# Reading a minibinder's interface with a DUF5680 protein

The surface this binder covers is mostly helical, with some strand and loop alongside. It offers a hydrophobic patch of phenylalanine, alanine and leucine side chains, with charged residues nearby. The target is a bacterial DUF5680 domain-containing protein, and the binder is a helical minibinder of 91 residues.

Target sequence: MASESEFVSFLLRAKRATYASGAASIGSSRPASTDLRYATGDYLYLDTYLGSRDFIGEEAVWYRGNPVWGMNYHGLMLVDSIPDGFSEILHAALFAVPSEAPFRGPAEFNLGDFRYTCHWQGNLERFDGQECIEHRGRPIYELIFHGGKIST

Starting binder sequence: GTKEKQAAVEELAKKIFAVNAQWEEESTEYTTAIFSFKMHARKAAKKELKDVTPEDRRKLEEADAELKKHLAGYPEVVRDIEKVVGLLLGP

This is the structural model for those sequences.
């Protein structure tokens, strides 16, 4: 197993290089999935999801071809009309992913009239949590997640 | 039309993120400036020029100025930003 510091550094770079920056899909590994990939050195990261306004997916990391970590997530819009700026607050928060909890975004992040929050419990070994976005105080989006290390 | 403006904003955003990757540093200030600019540029890009409000214009101009503070060494990127902002806000 690589050091935890190396792993976290890779994971932060991978997250920033893929969904958070609006990177293009590399294709589909499952019918209709959106797949995003990042690789450097001995590490590989894949994020794959189904859906759009509501969605379900997984991020996973391999070290030298062996799976070592993963996170599942399910998210949905809570409103029918998505306010302009929603994708920006979500991407900005995910780009600001904290090293101490490299799962989703930080505990709080504000941009324009949007407020992002994230709560979690656990650590890299095993964790779960939720994120929420409010627009002008009204909840418009939520996601739940969980995951952990894989000791193959 | 607005589709062309939206495409121009998306292409510009890719160039701006490419600059960030070259810096190899965690810069919350730069990241926030990028996304603030994208938020206001995308909003303006969905409107015809006549429908861009004074508030839309002010917020995009503020975000433009803040983003450019981080791009002193990238004059071609700054020129691309100015071109797109001109397309969104007019003269």
């Amino acid at each position: 197993m690589a050091s935890e510091s190396e792993f976290v550094s890779f994971l932060l770079r991978a997250k920033r290089a893929t969904y958070a920056s609006g990177a293009a899909s590399i294709g589909s590994s499952r019918p209709a999935s959106t797949d995003l990939r990042y690789a450097t050195g001995d590490y590989l990261y894949l994020d794959t999801y189904l859906g759009s306004r509501d969605f379900i997916g997984e991020e996973a990391v391999w070290y030298r071809g062996n799976p070592v970590w993963g996170m599942n997530y399910h998210g949905l819009m809570l409103v029918d009309s998505i306010p302009d700026g929603f994708s920006e607050i979500l991407h900005a928060a995910l780009f600001a992913v904290p090293s101490e909890a490299p799962f989703r975004g930080p505990a709080e992040f504000n941009l324009g009239d949007f407020r992002y929050t994230c709560h979690w419990q656990g650590n890299l070994e095993r964790f779960d949590g939720q994120e929420c976005i409010e627009h002008r105080g009204r909840p418009i989006y939520e996601l739940i997640f969980h995951g952990g290390k894989i000791s193959t | 039309g607005t589709k062309e403006k939206q495409a121009a904003v998306e292409e510009l955003a890719k160039k701006i993120f490419a600059v960030n990757a070259q810096w190899e540093e965690e810069s919350t200030e730069y990241t926030t400036a990028i996304f603030s600019f994208k938020m206001h540029a995308r909003k303006a890009a969905k409107k015809e020029l006549k429908d861009v409000t004074p508030e839309d214009r002010r917020k995009l101009e503020e975000a433009d100025a803040e983003l450019k503070k981080h791009l002193a060494g990238y004059p071609e990127v700054v020129r691309d930003i100015e071109k797109v902002v001109g397309l969104l806000l007019g003269p």

Every structure and binding outcome here is computed, and nothing has been measured. Each mutant is made from, and compared with, the best design so far, called the reference. Target residues are marked as such, and all others belong to the binder.

## 1. F17S and S36V

F17 in helix 1 rests against target S21 and F95, while S36 in helix 2 grazes target L111. Do F17S and S36V loosen the binder's hold?

Yes, the predicted hold is far weaker, and the start remains the reference. The mutant cannot be placed reliably on the target, so its contacts are unknown and neither mutation can be singled out.

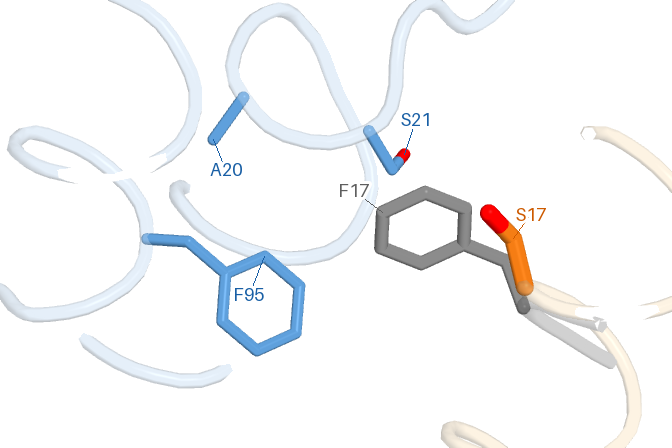
F17S is overlaid on the earlier pose near target A20, S21 and F95, with the old side chain gray, the new one orange and target residues blue. Here and below, any dashes link polar atoms that lie close in one sampled model; the text goes by what most predictions agree on, which may be fewer bonds.

## 2. T31I

T31 in helix 2 touches target F95. What happens to binding with T31I?

Predicted binding increases greatly, and this mutant becomes the reference. I31 contacts target A92, F95, A96 and F109. Isoleucine keeps threonine's branched shape but replaces the hydroxyl with a larger, nonpolar group, which probably suits this hydrophobic patch. Elsewhere, W23 gains contact with target F95, and E26 loses its packing and salt bridge with target R16.

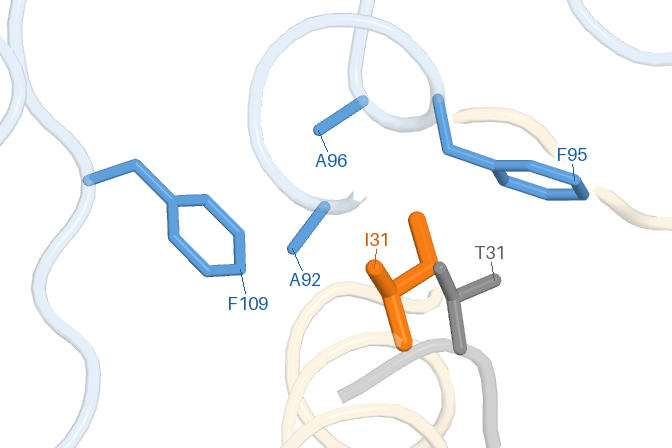
T31I is shown with target A92, F95, A96 and F109.

## 3. A21V and I31L

A21 in helix 1 has no lasting target contact, whereas I31 meets target A92, F95, A96 and F109. Would the A21V and I31L mutant bind better or worse?

Far worse than the reference, by prediction, so both are dropped. L31 loses target A92, and V21 stays off the target. F17 also loses target S21, and R42 its hydrogen bond to target S87. Leucine branches farther from the backbone and may fit less snugly, though A21V could contribute.

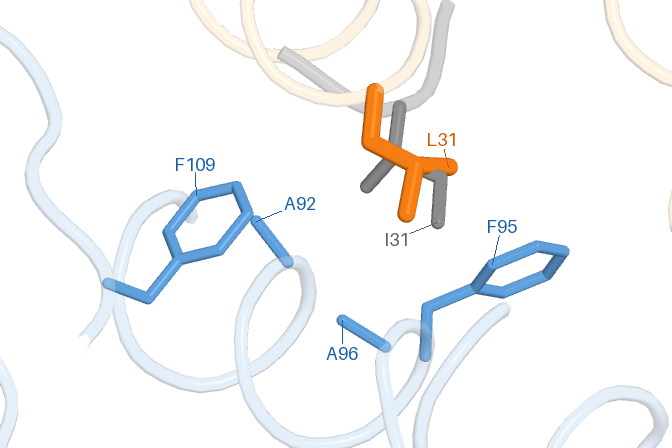
I31L is shown with target A92, F95, A96 and F109.

## 4. K38L

K38 in helix 2 lies against target E88. Does K38L weaken the hold?

No, the modelled hold becomes firmer, and K38L joins the reference. L38 only brushes target E88, and R42 loses its hydrogen bond to target S87. These contacts do not explain the gain, although leucine may help stabilize the helix.

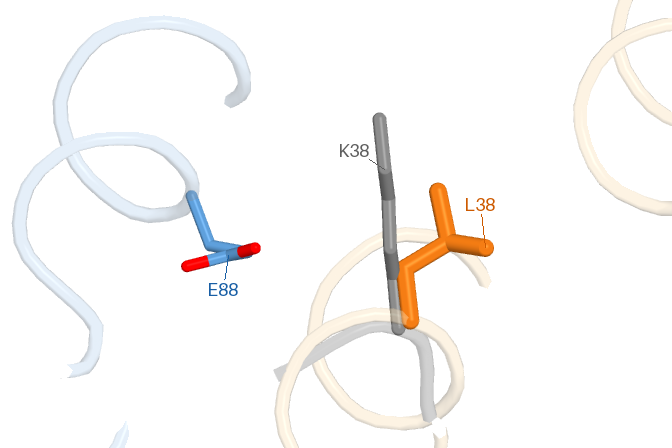
K38L appears beside target E88.

## 5. F35M

F35 in helix 2 reaches target E88, H91, A92, F95 and L111. How does binding respond to F35M?

Predicted binding decreases sharply, so F35 stays. M35 keeps target H91, A92 and L111 but loses the other two, and I31 loses target F109. New contacts from E24 to target R13 and from T28 to target F109 apparently cannot compensate. Methionine is hydrophobic, but its slender chain probably cannot cover the same surface as a ring.

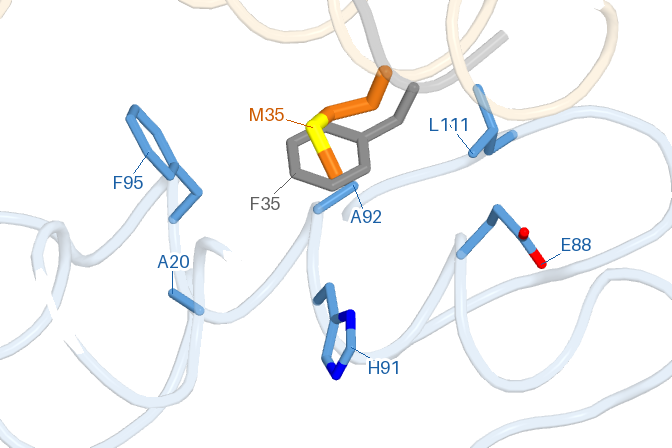
F35M is shown with target E88, H91, A92, F95 and L111.

## 6. N20A and E26P

N20 in helix 1 makes no consistent target contact, and loop residue E26 only skims target R16. Would N20A with E26P bind better or worse?

Better than the reference in the prediction, and both are carried forward. A20 lightly touches target F95 and P26 settles against target R16, while E24 loses a salt bridge to target R13. Proline may stiffen the loop and alanine may favor the helix, but their contributions cannot be separated.

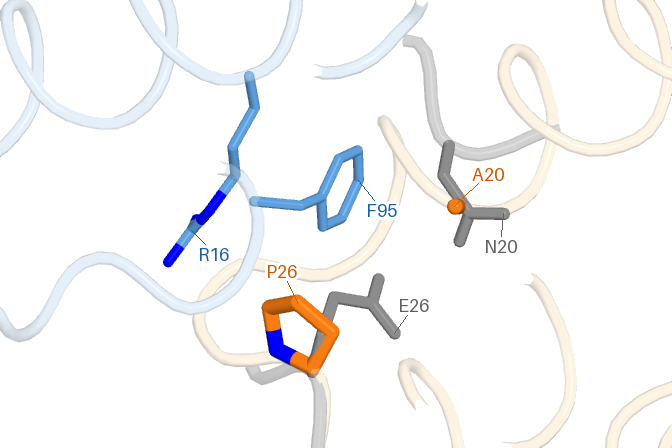
E26P and N20A are shown with target R16 and F95.

## 7. W23V and Y74V

Loop residue W23 grazes target R16, while Y74, in another loop, has no regular target partner. Do W23V and Y74V reduce the hold?

No, the predicted hold is about the same, and the reference stands. Neither valine engages the target, while P26 gains contact with target F95. Both aromatic rings appear dispensable for the interface.

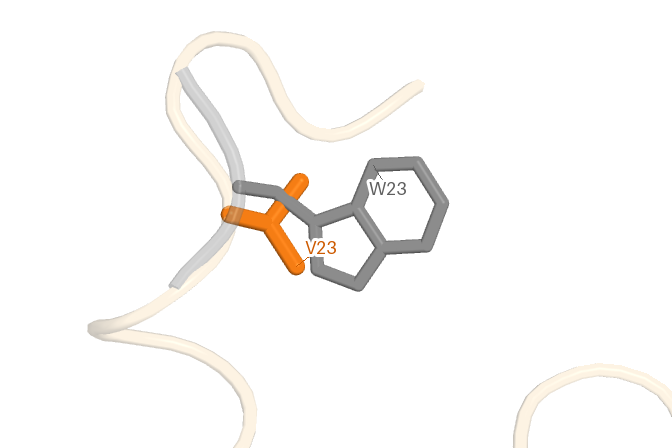
W23V is shown with no target residue close enough to draw.

## 8. P91Q

P91 ends the binder chain and has no stable contact with the target. What does P91Q do to binding?

Computed binding stays put, and the mutation is not kept. Q91 finds no partner either, which probably explains the indifference.

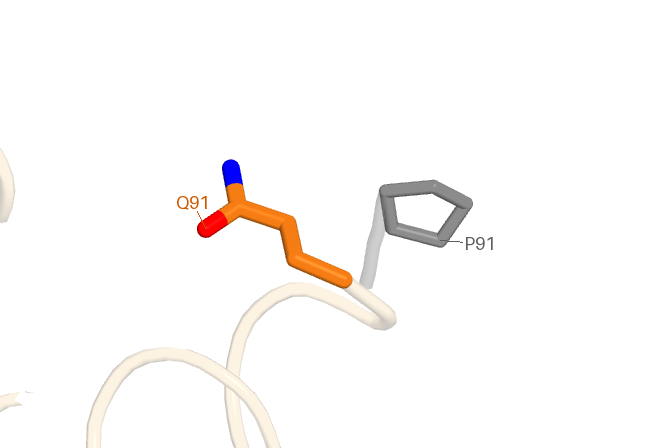
P91Q appears without any target residue in drawing range.

## 9. D64A and Y74V

Neither D64 in helix 3 nor loop residue Y74 keeps contact with the target. Would D64A with Y74V bind better or worse?

Neither: it is predicted to roughly match the reference, which stays. P26 picks up target F95, but both new side chains remain off the interface, where charge and size seem to matter little at these sites.

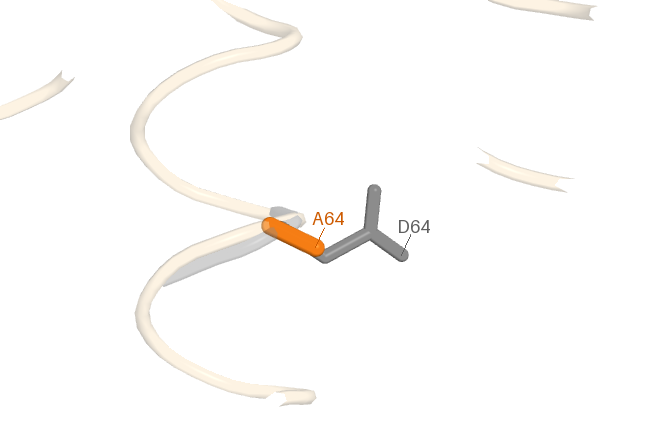
D64A is shown, with the target too distant to draw.

## 10. I31V and M39H

I31 contacts target A92, F95, A96 and F109, and M39, also in helix 2, contacts target G85, E88 and L111. Do I31V and M39H loosen the hold?

Yes, the predicted hold is reduced, and neither is kept. V31 retains all four partners, while H39 meets target D84 and E88, leaving target G85 and L111. F35 loses target E88. E25 gains hydrogen bonds to target S99 but approaches the like charge of target E100. Losing methionine's nonpolar reach is a plausible cause, though the smaller valine may also cost something.

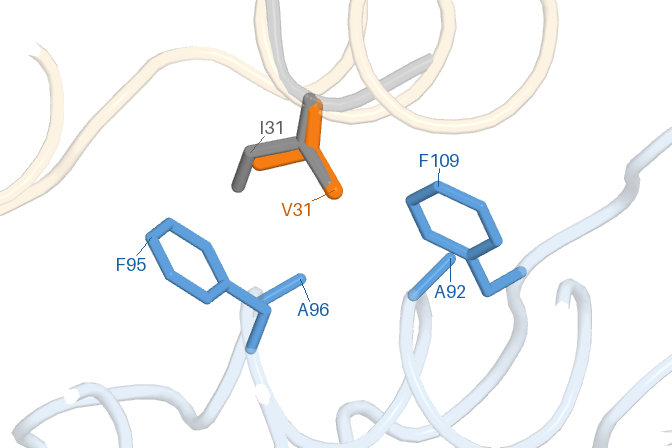
I31V is shown with target A92, F95, A96 and F109.

## 11. W23V

W23 makes only glancing contact with target R16. What happens to binding with W23V alone?

Predicted binding holds level, and the reference is unchanged. V23 has no lasting target contact, and P26 gains target F95. As mutant 7 suggests, the tryptophan probably adds little.

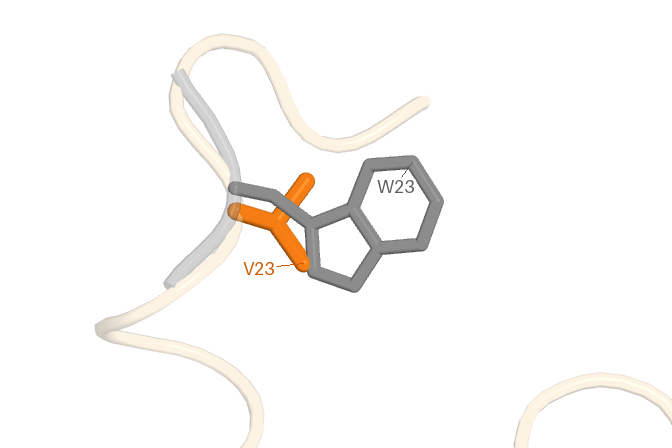
W23V appears with no target residue near enough to include.

## 12. F17T and S36W

F17 lies against target S21 and F95, and S36 just reaches target L111. Would F17T with S36W bind better or worse?

About the same, by prediction, so neither is adopted. T17 keeps only target S21, while W36 contacts target L111 and G112. P26 gains target F95, and T28 gains target F109. Tryptophan's added packing may offset the lost ring, or that ring may matter little. Unlike mutant 1, this pair shows that F17 can be replaced in some settings.

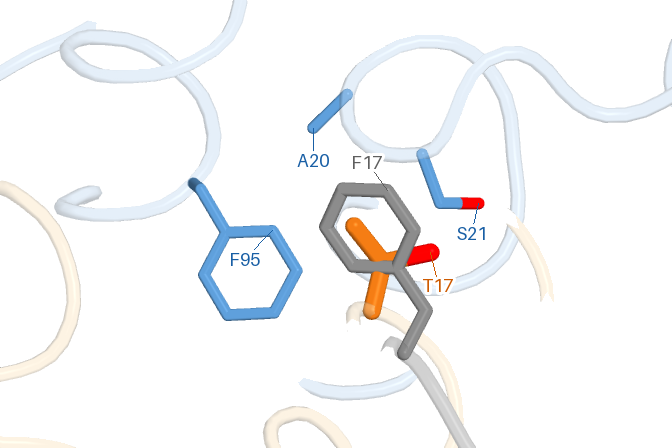
F17T is shown with target A20, S21 and F95.

## 13. D64A

D64 has no persistent partner on the target. Does D64A alone weaken the hold?

No, the modelled hold is essentially unaffected, and the reference stays. A64 also lacks a partner, so this helix 3 charge seems unimportant, in line with mutant 9.

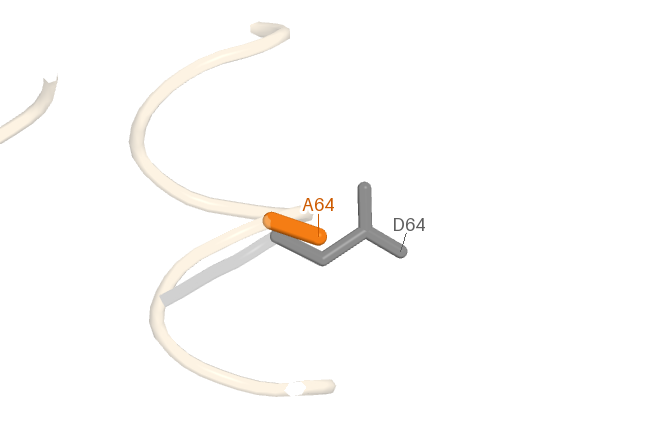
D64A appears with no target residue close enough to draw.

## 14. D80E

D80 in helix 4 makes no sustained target contact. What becomes of binding with D80E?

Expected binding stays about where it is, and D80 is retained. P26 gains target F95, but E80 remains off the interface, where a longer side chain of the same charge probably changes little.

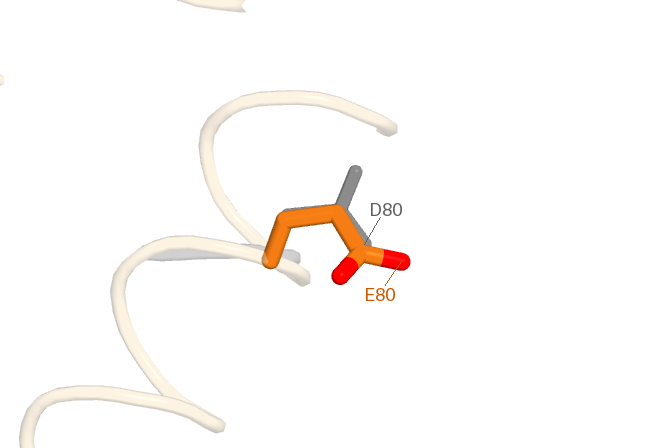
D80E is shown without any target residue in drawing range.

## 15. E24D

Loop residue E24 makes a backbone hydrogen bond to target R16. Would E24D bind better or worse?

Neither, in the prediction, so E24 stays. D24 keeps that bond and adds a salt bridge to target R13, while P26 gains target F95. The backbone bond needs no particular side chain, and the salt bridge may be worth little because water competes for both charges.

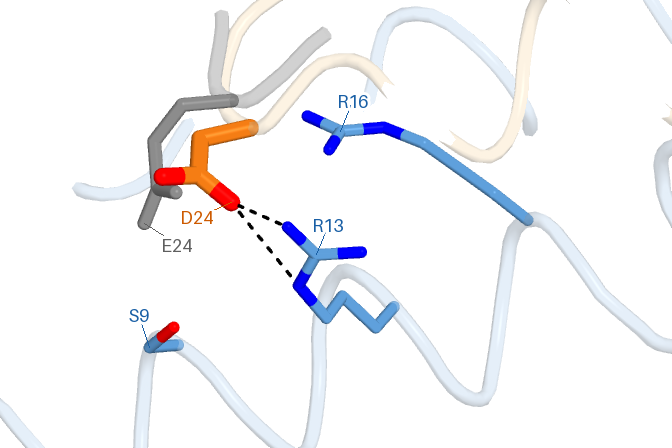
E24D is shown with target S9, R13 and R16.

## 16. A65K and P91Q

A65 in helix 3 and the terminal P91 both lack lasting target contacts. Do A65K and P91Q reduce the hold?

No, the computed hold is much the same, and neither is kept. Neither new polar side chain engages the target, the likely reason for the tie.

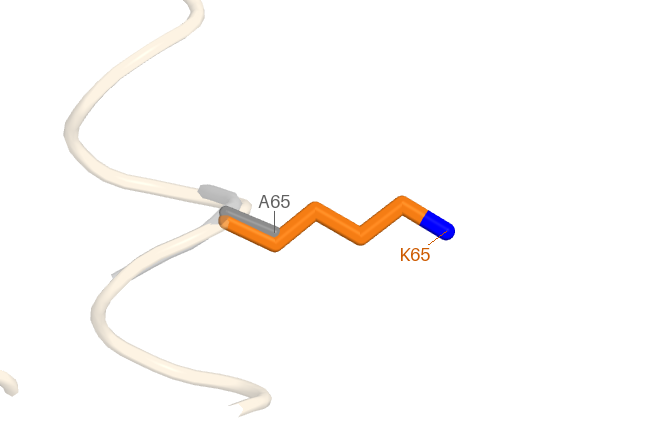
A65K is shown, with the target too distant to draw.

## 17. F35H

F35 spans target E88, H91, A92, F95 and L111. What happens to binding with F35H?

Predicted binding falls steeply, and the reference stands. H35 retains only target H91 and A92, although P26 gains target F95. Histidine is aromatic but smaller and more polar. Together with F35M, this suggests the site needs both breadth and hydrophobicity.

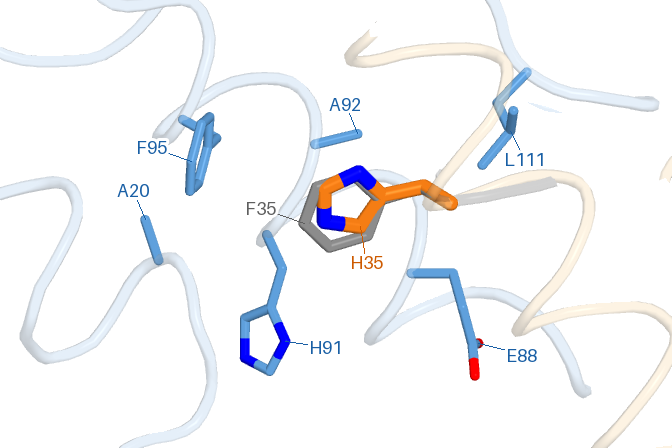
F35H is shown with target E88, H91, A92, F95 and L111.

## 18. M39N

M39 lies along target G85, E88 and L111. Would M39N bind better or worse?

It is predicted to bind far worse than the reference, so M39 stays. N39 touches only target E88, while P26 gains target F95. Like histidine in mutant 10, the short, polar asparagine loses target G85 and L111, suggesting that a long, nonpolar chain matters here.

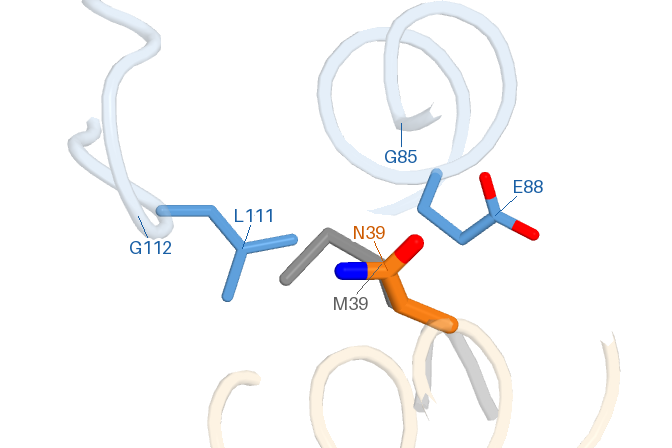
M39N is shown with target G85, E88, L111 and G112.

## Which design comes out best?

Mutant 6 does. It carries N20A, E26P, T31I and K38L, has a confidently modelled interface, and is predicted to bind far better than the start.

Final binder sequence: GTKEKQAAVEELAKKIFAVAAQWEEPSTEYITAIFSFLMHARKAAKKELKDVTPEDRRKLEEADAELKKHLAGYPEVVRDIEKVVGLLLGP

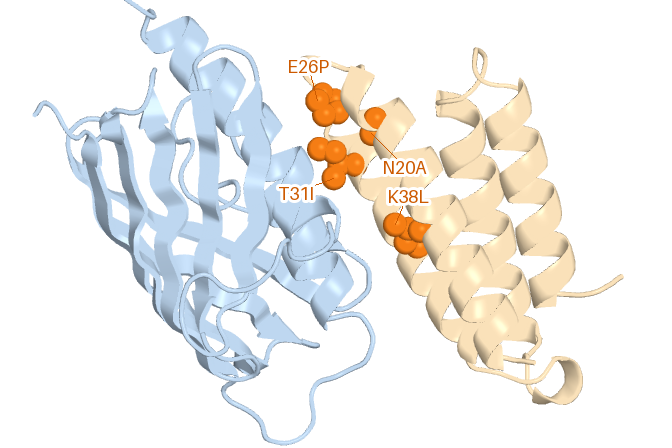
The final complex shows the target in pale blue and the binder in pale orange, with side chains that differ from the start as orange spheres.

## What does this target want from a binder?

The predictions favor a hydrophobic stripe along helix 2. They prefer isoleucine at 31 against target A92, F95, A96 and F109, phenylalanine at 35 across target E88, H91, A92, F95 and L111, and methionine at 39 reaching target G85 and L111.

Around that stripe, they favor leucine at 38 and the pairing of alanine at 20 with proline at 26. The best design also keeps F17 against target S21 and F95, the backbone bond from E24 to target R16, and a salt bridge from R42 to target E88. The mutations tried at 23, 24, 64, 65, 74, 80 and 91 make little predicted difference.

The predictions argue against polar side chains at 31, 35 or 39, and against assuming that one hydrophobic residue can stand in for another, most clearly methionine for F35.